Engineer: The target is the sporulation protein YabP from Clostridia, with this sequence: MEDKRFVQKGTKPHNVSIENREKMSITGVVNVISFDEESVIVETEMGILTVRGQGLHINKLNLDEGQVSLDGEIINLNYSEKGGLVSKSGGFISRMFR

The starting nanobody, numbered sequentially along its chain, is: DVQLVESGGGLVQAGGSLRLSCAASGFTVGDYLMYWGRQAPGKGREWVSGILPGGGGTAYASSVKGRFTISRDNAKNTLYLQMNNLKPEDTALYYCAKVGDSPDDNNYWGQGTQVTVSS

Predicted structure:
């Protein structure tokens, strides 16, 4: 163990697996924030995950188990802090430019 | 047994409106991610719109944003697609689909309802 601090008690593990850049499975999903054919944005236990691609579709969704699977051409993944999609906070914008 | 039955298609002039219905049985529409898709003659399937389970939210293909509205009525176990300002390129067989919640839960789709938009 690296240290004694709390590690997210009650938090489901977050994993991402990608097969051939065509299929993606995500665990530890709290919610689906938005989805279309070019992006899927999910809230996870470890932050906001934005998946960008082409022809993206969610082909399995179980929010009780925190699981999302999607198909399509996967181009990139990006994590941001959970506050990254909140509305008009000036602090949020300042943090984005760091 | 899961069954999805679409209705409400027809012939409409450009600029017109239609409301499609998808009557579901064998599951509760509010519990699953639901899609509308379409397939024009000689083309592949195109995703049109989706609605998350519960009160989660909706999404639309860029070609239909602002013109189409997905909704559901849990009391009638029915999914809807309100289509306004229809264009000839909206002509297609429209179908609804249930997205499974596990690898072993198959996705299901209906037979579809034809929408034809004349210019």
């Amino acid at each position: 163990m690296e240290d004694k601090r709390f590690v997210q008690k009650g938090t489901k593990p977050h994993n991402v697996s990608i097969e051939n850049r065509e299929k993606m499975s995500i665990t530890g999903v709290v919610n689906v924030i938005s989805f279309d054919e070019e992006s899927v944005i999910v809230e996870t236990e470890m932050g906001i995950l934005t998946v960008r691609g082409q022809g993206l579709h969610i082909n399995k969704l179980n929010l009780d188990e925190g699981q999302v699977s999607l198909d399509g051409e996967i181009i990139n993944l990006n994590y941001s802090e959970k506050g990254g999609l909140v509305s008009k906070s000036g602090g949020f914008i300042s943090r984005m430019f760091r | 047994d899961v069954q999805l039955v679409e209705s409400g298609g027809g012939l409409v002039q450009a600029g017109g409106s239609l409301r499609l219905s998808c009557a579901a049985s064998g599951f509760t529409v509010g519990d699953y991610l639901m899609y509308w898709g379409r397939q024009a003659p000689g083309k592949g399937r195109e995703w049109v719109s989706g609605i998350l389970p519960g009160g989660g939210g909706t999404a639309y293909a860029s070609s239909v944003k602002g013109r189409f509205t997905i909704s559901r009525d849990n009391a009638k176990n029915t999914l809807y697609l309100q289509m306004n300002n229809l264009k000839p390129e909206d002509t297609a067989l429209y179908y609804c689909a249930k997205v499974g919640d596990s690898p072993d839960d198959n996705n299901y789709w209906g037979q579809g309802t034809q929408v034809t938009v004349s210019s």

Analyst: Every structure and binding outcome here comes from computational prediction rather than measurement.

Engineer: The first step changes the binder in two places, G57L in CDR2 and P103D in CDR3. What happens?

Analyst: The result is expected to be a much stronger binder, and it becomes the parent sequence. G57 has no stable contact, whereas L57 lies against target I33 and F35. Binder position 103 only grazes target K60, before and after. Covering two hydrophobic strand residues with leucine is the likelier source of the gain, though the changes are not tested separately.

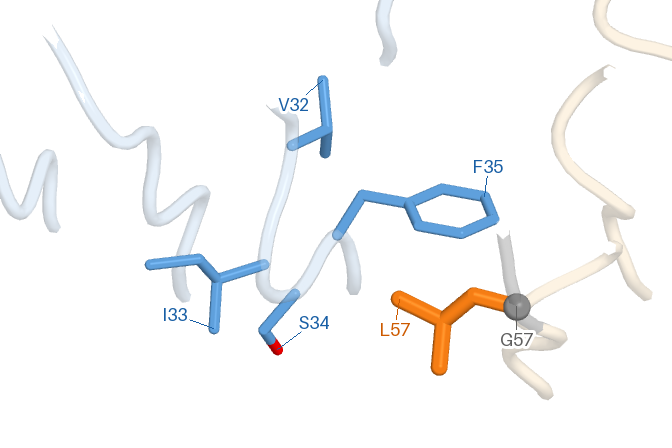
G57L is shown with target V32, I33, S34 and F35, with the old side chain in gray, the new one in orange and target residues in blue. Only one of the repeated predictions is pictured each time, with dashes for its possible hydrogen bonds; the description keeps to bonds found in a majority of the models.

Engineer: What about Y35F in CDR1 together with S102I in CDR3?

Analyst: That pair is expected to make a much weaker binder, so it is dropped. In the parent sequence, binder Y35 hydrogen-bonds to the backbone of target I58, and binder S102 has a backbone hydrogen bond with target K60. The variant cannot be placed reliably on the target. Phenylalanine lacks the hydroxyl needed for the I58 bond, a plausible cause, but the branched isoleucine may also disturb CDR3.

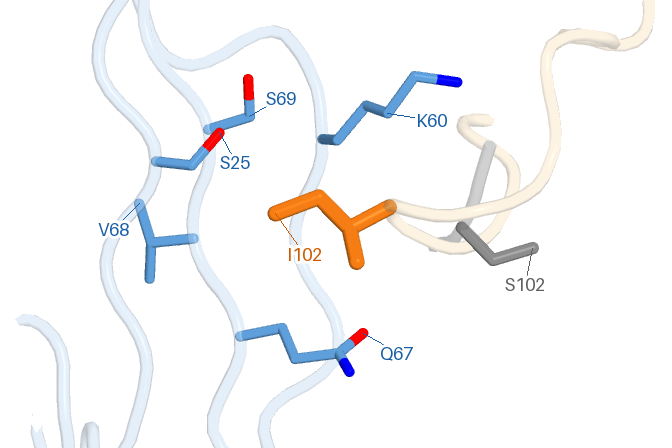
S102I is shown with target residues including K60, Q67 and S69.

Engineer: How does V99A in CDR3 fare on its own?

Analyst: A much weaker binder is expected, and V99 stays. Valine rests against target N59 and K60, which the shorter alanine hardly reaches. Elsewhere, binder Y35 loses its bond to target I58, binder L33 leaves target F35, and binder W47 leaves target E37. New contacts, from binder L57 to target S34 and binder S62 to target E37, do not compensate. Valine's bulk seems to help seat the whole interface.

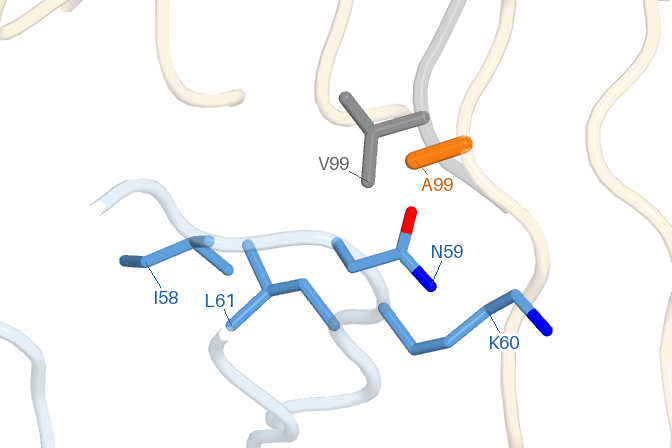
V99A is shown beside target I58, N59, K60 and L61.

Engineer: And the neighboring CDR3 changes N106G and N107D?

Analyst: This variant is expected to be a far weaker binder, and neither change is kept. In the parent sequence, N106 only brushes target K60, while N107 hydrogen-bonds to K60 and the backbone of target N59. No trustworthy bound arrangement emerges afterward. Aspartate cannot donate a hydrogen bond as asparagine does, and glycine may loosen the loop, so either could be responsible.

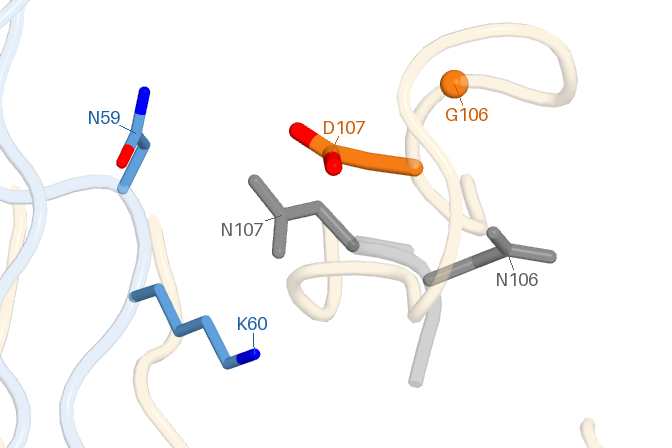
N106G and N107D are shown with target N59 and K60.

Engineer: Back at binder position 99, what does V99N do?

Analyst: It is expected to give a much weaker binder, so valine remains. The packing against target N59 and K60 gives way to a complex too uncertain to interpret. Asparagine is near valine in size but polar. Taken with alanine, this suggests the position needs both bulk and a nonpolar surface.

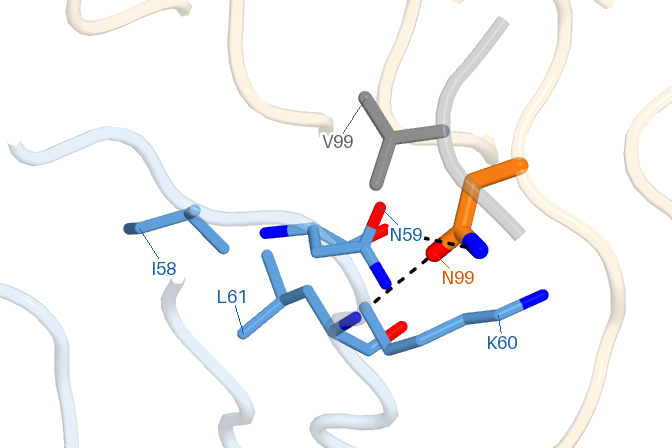
V99N is shown against target residues I58 through L61.

Engineer: The next step is G100P, also in CDR3.

Analyst: With proline, the design is expected to be a stronger binder, and it becomes the parent sequence. Both residues make the same backbone-to-backbone hydrogen bond with target L61. Meanwhile, binder D105 loses its backbone bond with target K60, and binder N107 loses its bonds to target N59 and K60. The contacts therefore don't explain the gain. Proline may restrict the loop to a suitable shape, but that is an inference.

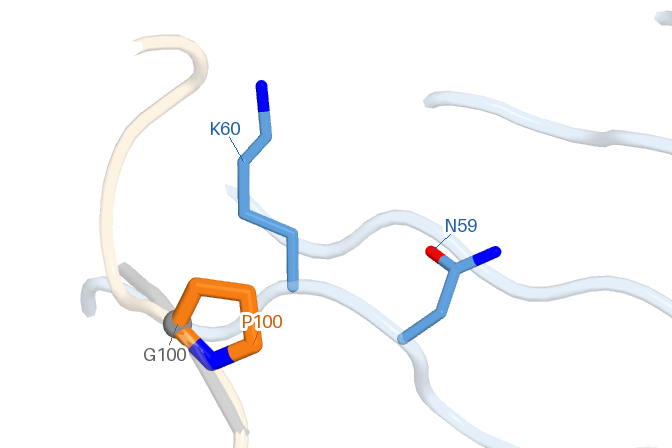
G100P is shown near target N59 and K60.

Engineer: What comes of Y35A in CDR1?

Analyst: We expect a much weaker binder, and the change is discarded. Tyrosine reaches the backbone of target I58, while alanine makes no lasting contact. Because this change comes alone, it shows that the tyrosine matters to the prediction, although it removes the ring and the hydroxyl together.

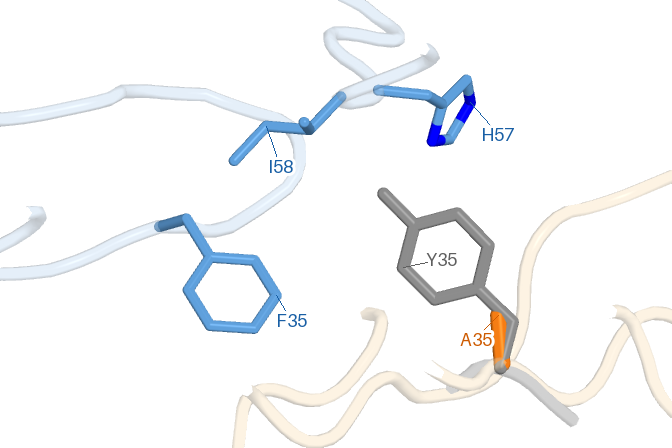
Binder Y35A is shown with target F35, H57 and I58.

Engineer: Suppose L33M in CDR1 is combined with G50Y in CDR2.

Analyst: The combination is expected to be a far weaker binder and is not carried forward. Methionine keeps leucine's contacts with target F35, I58 and L61. Binder G50 scarcely meets target F35, whereas Y50 packs against it and hydrogen-bonds to the backbone of target I58. However, binder L57 loses its hold on target F35. The large ring may crowd a patch that is already well covered, though methionine could share the blame.

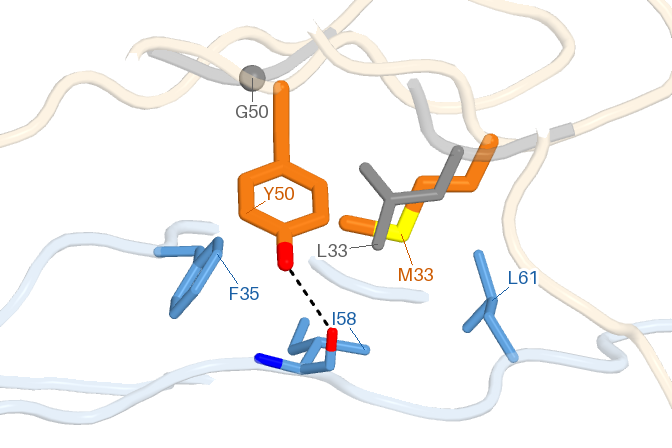
L33M and G50Y are shown with target F35, I58 and L61.

Engineer: How about Y35V in CDR1 with T58Y in CDR2?

Analyst: A much weaker binder is expected here too, so the parent sequence stands. Valine loses the bond to target I58 and finds no steady partner. Binder position 58 only skims target F35, as either threonine or tyrosine. Given the result for Y35A, losing Y35 is probably enough to explain this.

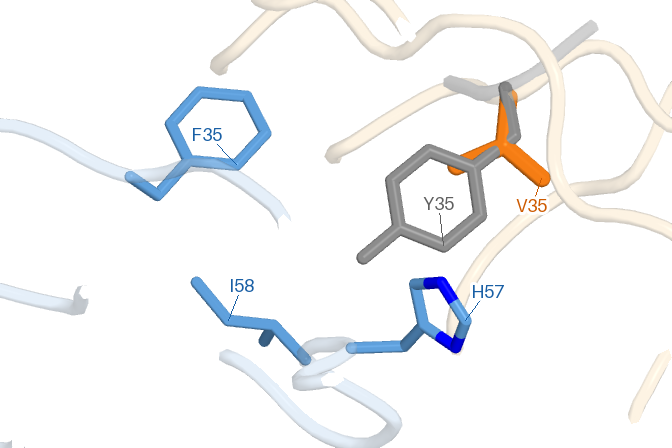
Binder Y35V is shown beside target F35, H57 and I58.

Engineer: What is the effect of L52D in CDR2?

Analyst: Aspartate is expected to make this a much weaker binder, and leucine is retained. L52 sits against target V32 and F35, while the variant has no dependable placement. Burying a charge against those hydrophobic side chains would probably cost it its surrounding water without offering a partner in return.

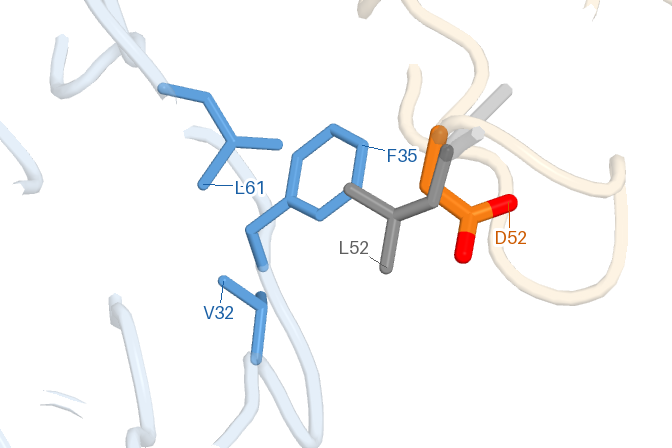
L52D is shown with target V32, F35 and L61.

Engineer: And L57I in CDR2 along with N107Q in CDR3?

Analyst: That design is expected to be about as strong a binder as the parent sequence, which stays in place. Isoleucine keeps the contact with target F35 but loses target I33. Binder N107 by now only grazes target N59, and glutamine has no stable contact. Both changes preserve the side chain's general chemistry, which may be why they are tolerated together.

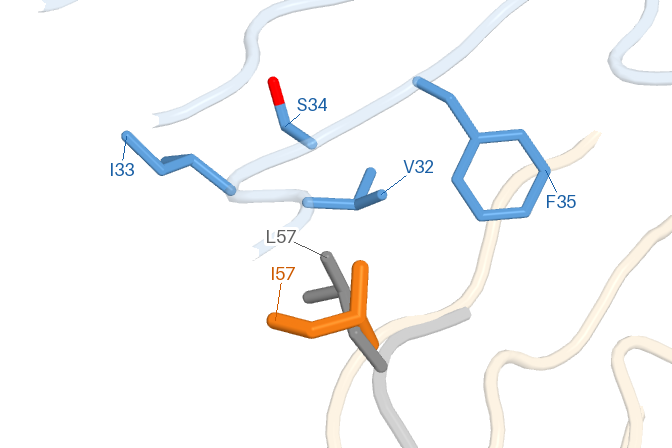
L57I is shown along target residues V32 through F35.

Engineer: What does the CDR2 change I51P give?

Analyst: The expectation is a far weaker binder, so I51 stays. The isoleucine has only marginal contact with target F35, yet the proline variant cannot be positioned with confidence. Proline removes a backbone hydrogen-bond donor and restricts the chain's shape, so it may distort the segment that presents binder L52 and P53 to the target.

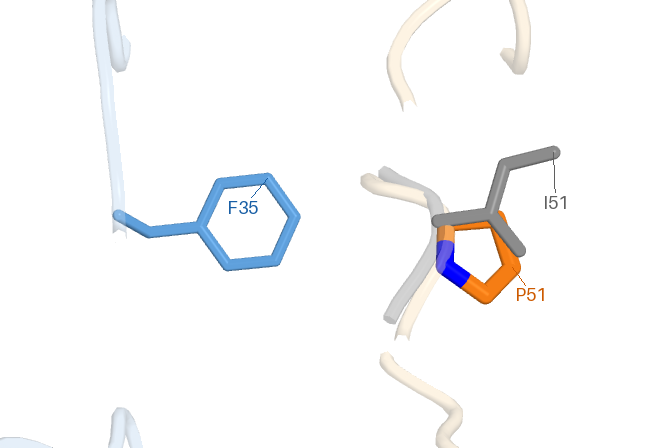
I51P is shown near target F35, with the variant laid onto the parent sequence's pose.

Engineer: How does the binder take Y35L in CDR1?

Analyst: It is expected to be a much weaker binder, and tyrosine is kept. Leucine has no steady contact to replace the bond to target I58, and binder L33 also loses target L61. All the replacements tried here, phenylalanine, alanine, valine and leucine, lack the hydroxyl, which points to the hydrogen bond as the feature that counts.

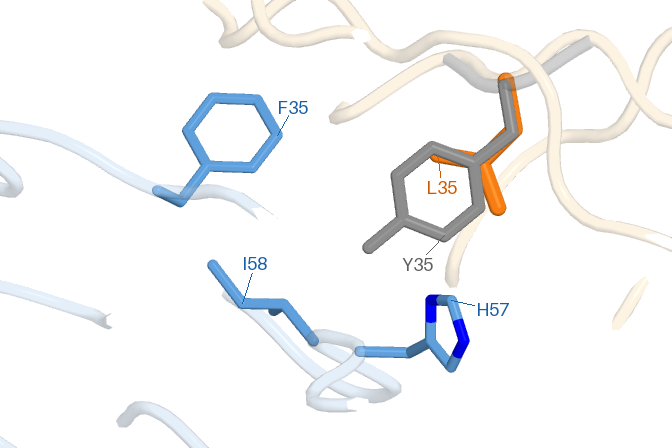
Binder Y35L is shown near target F35, H57 and I58.

Engineer: The next step pairs G55N in CDR2 with D105S in CDR3.

Analyst: Together they are expected to yield a stronger binder, and both enter the parent sequence. Neither position has a stable target contact before or after, so the contacts offer no explanation. An effect on loop shape or overall charge is possible, and neither change can be credited alone.

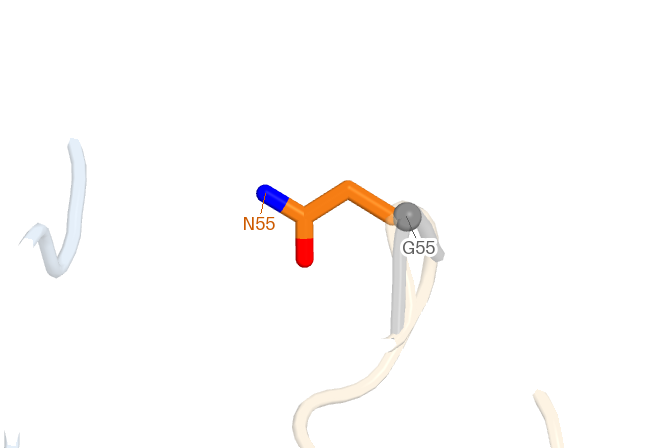
G55N is shown with no target residue close enough to be drawn.

Engineer: What if N55G restores the CDR2 glycine while D103I changes CDR3?

Analyst: Then a much weaker binder is expected, and both changes are rejected. In the parent sequence, D103 now forms a salt bridge with target K60, which isoleucine merely brushes. Binder W47 also loses target F35, and binder L57 loses target I33. The cause could be the missing charge, the added isoleucine, the loss of N55, or a combination.

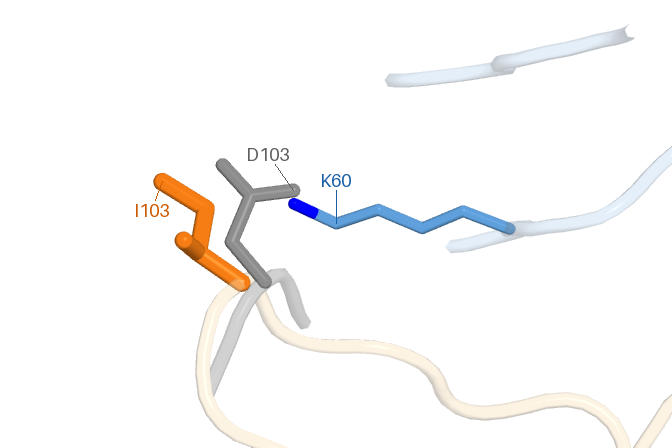
D103I is shown with target K60.

Engineer: How do P100G and S102G in CDR3 turn out?

Analyst: The variant is expected to be neither a stronger nor a weaker binder, so the parent sequence is unchanged. Glycine at 100 keeps the backbone bond to target L61, and binder position 102 stays in glancing contact with target K60. Despite its earlier benefit, proline appears dispensable in this setting, so loop stiffness is at most a partial explanation for that gain.

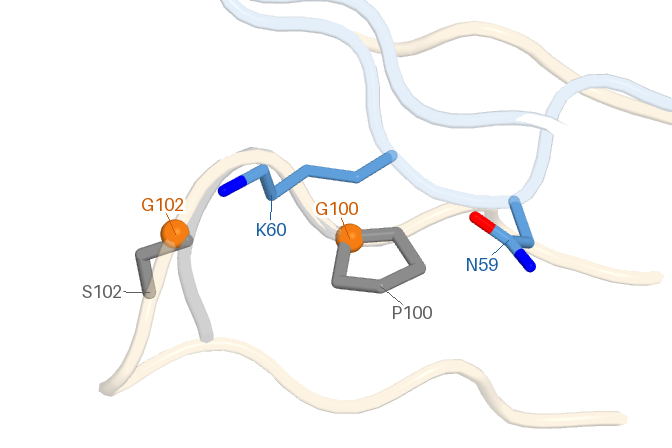
P100G and S102G are shown with target N59 and K60.

Engineer: And D103Y by itself, in CDR3?

Analyst: A binder of about equal strength is expected, and D103 stays. Tyrosine gives up the salt bridge with target K60 and makes no steady contact of its own. The salt bridge thus seems unnecessary, and its loss alone is unlikely to explain the drop with N55G and D103I.

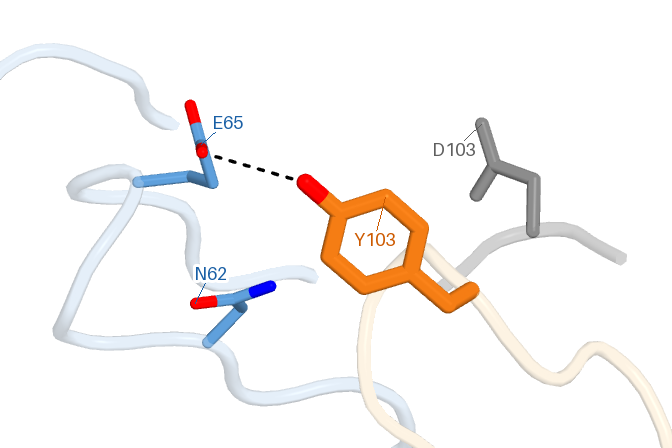
D103Y is shown with target N62 and E65, with the old binder laid onto the new pose.

Engineer: Which design comes out best overall?

Analyst: The one carrying G55N, G57L, G100P, P103D and D105S. It is expected to be a much stronger binder than the starting nanobody, and its interface is predicted with confidence. Its sequence is: DVQLVESGGGLVQAGGSLRLSCAASGFTVGDYLMYWGRQAPGKGREWVSGILPGNGLTAYASSVKGRFTISRDNAKNTLYLQMNNLKPEDTALYYCAKVPDSDDSNNYWGQGTQVTVSS

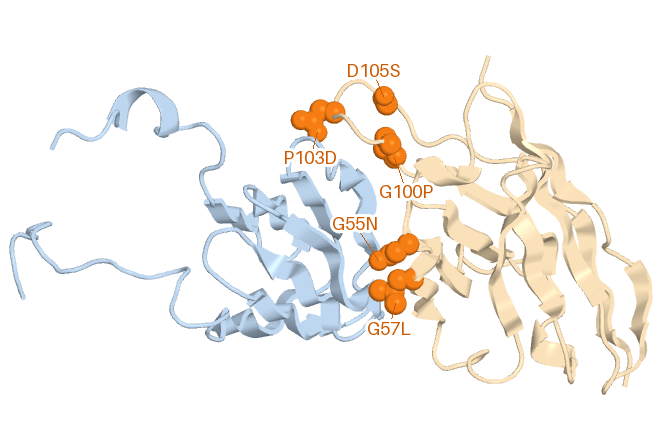
The whole final complex is shown with the target in pale blue, the binder in pale orange and the side chains that differ from the start as orange spheres.

Engineer: So what does this target want from a binder?

Analyst: The predictions favor hydrophobic cover for the target's strand residues V32, I33, F35, I58 and L61. Binder L33, W47, L52, L57 and A59 gather around target F35, and binder P53 rests on target L61. Leucine suits binder position 52, and either leucine or isoleucine appears to serve at 57.

They also favor hydrogen bonds involving the backbone: binder Y35 to target I58, binder position 100 to target L61, and binder D101 with target N62. Among the residues tried, the binder needs tyrosine at 35 and valine at 99, where it packs against target N59 and K60. There is more freedom at binder position 100, where proline or glycine makes the bond, and at 103, where aspartate and tyrosine fare alike.

The predictions argue against replacing binder Y35, making V99 smaller or polar, putting aspartate at 52 or putting proline at 51. Less certainly, since each comes paired with another change, they also disfavor a bulky ring at binder position 50 and aspartate at 107.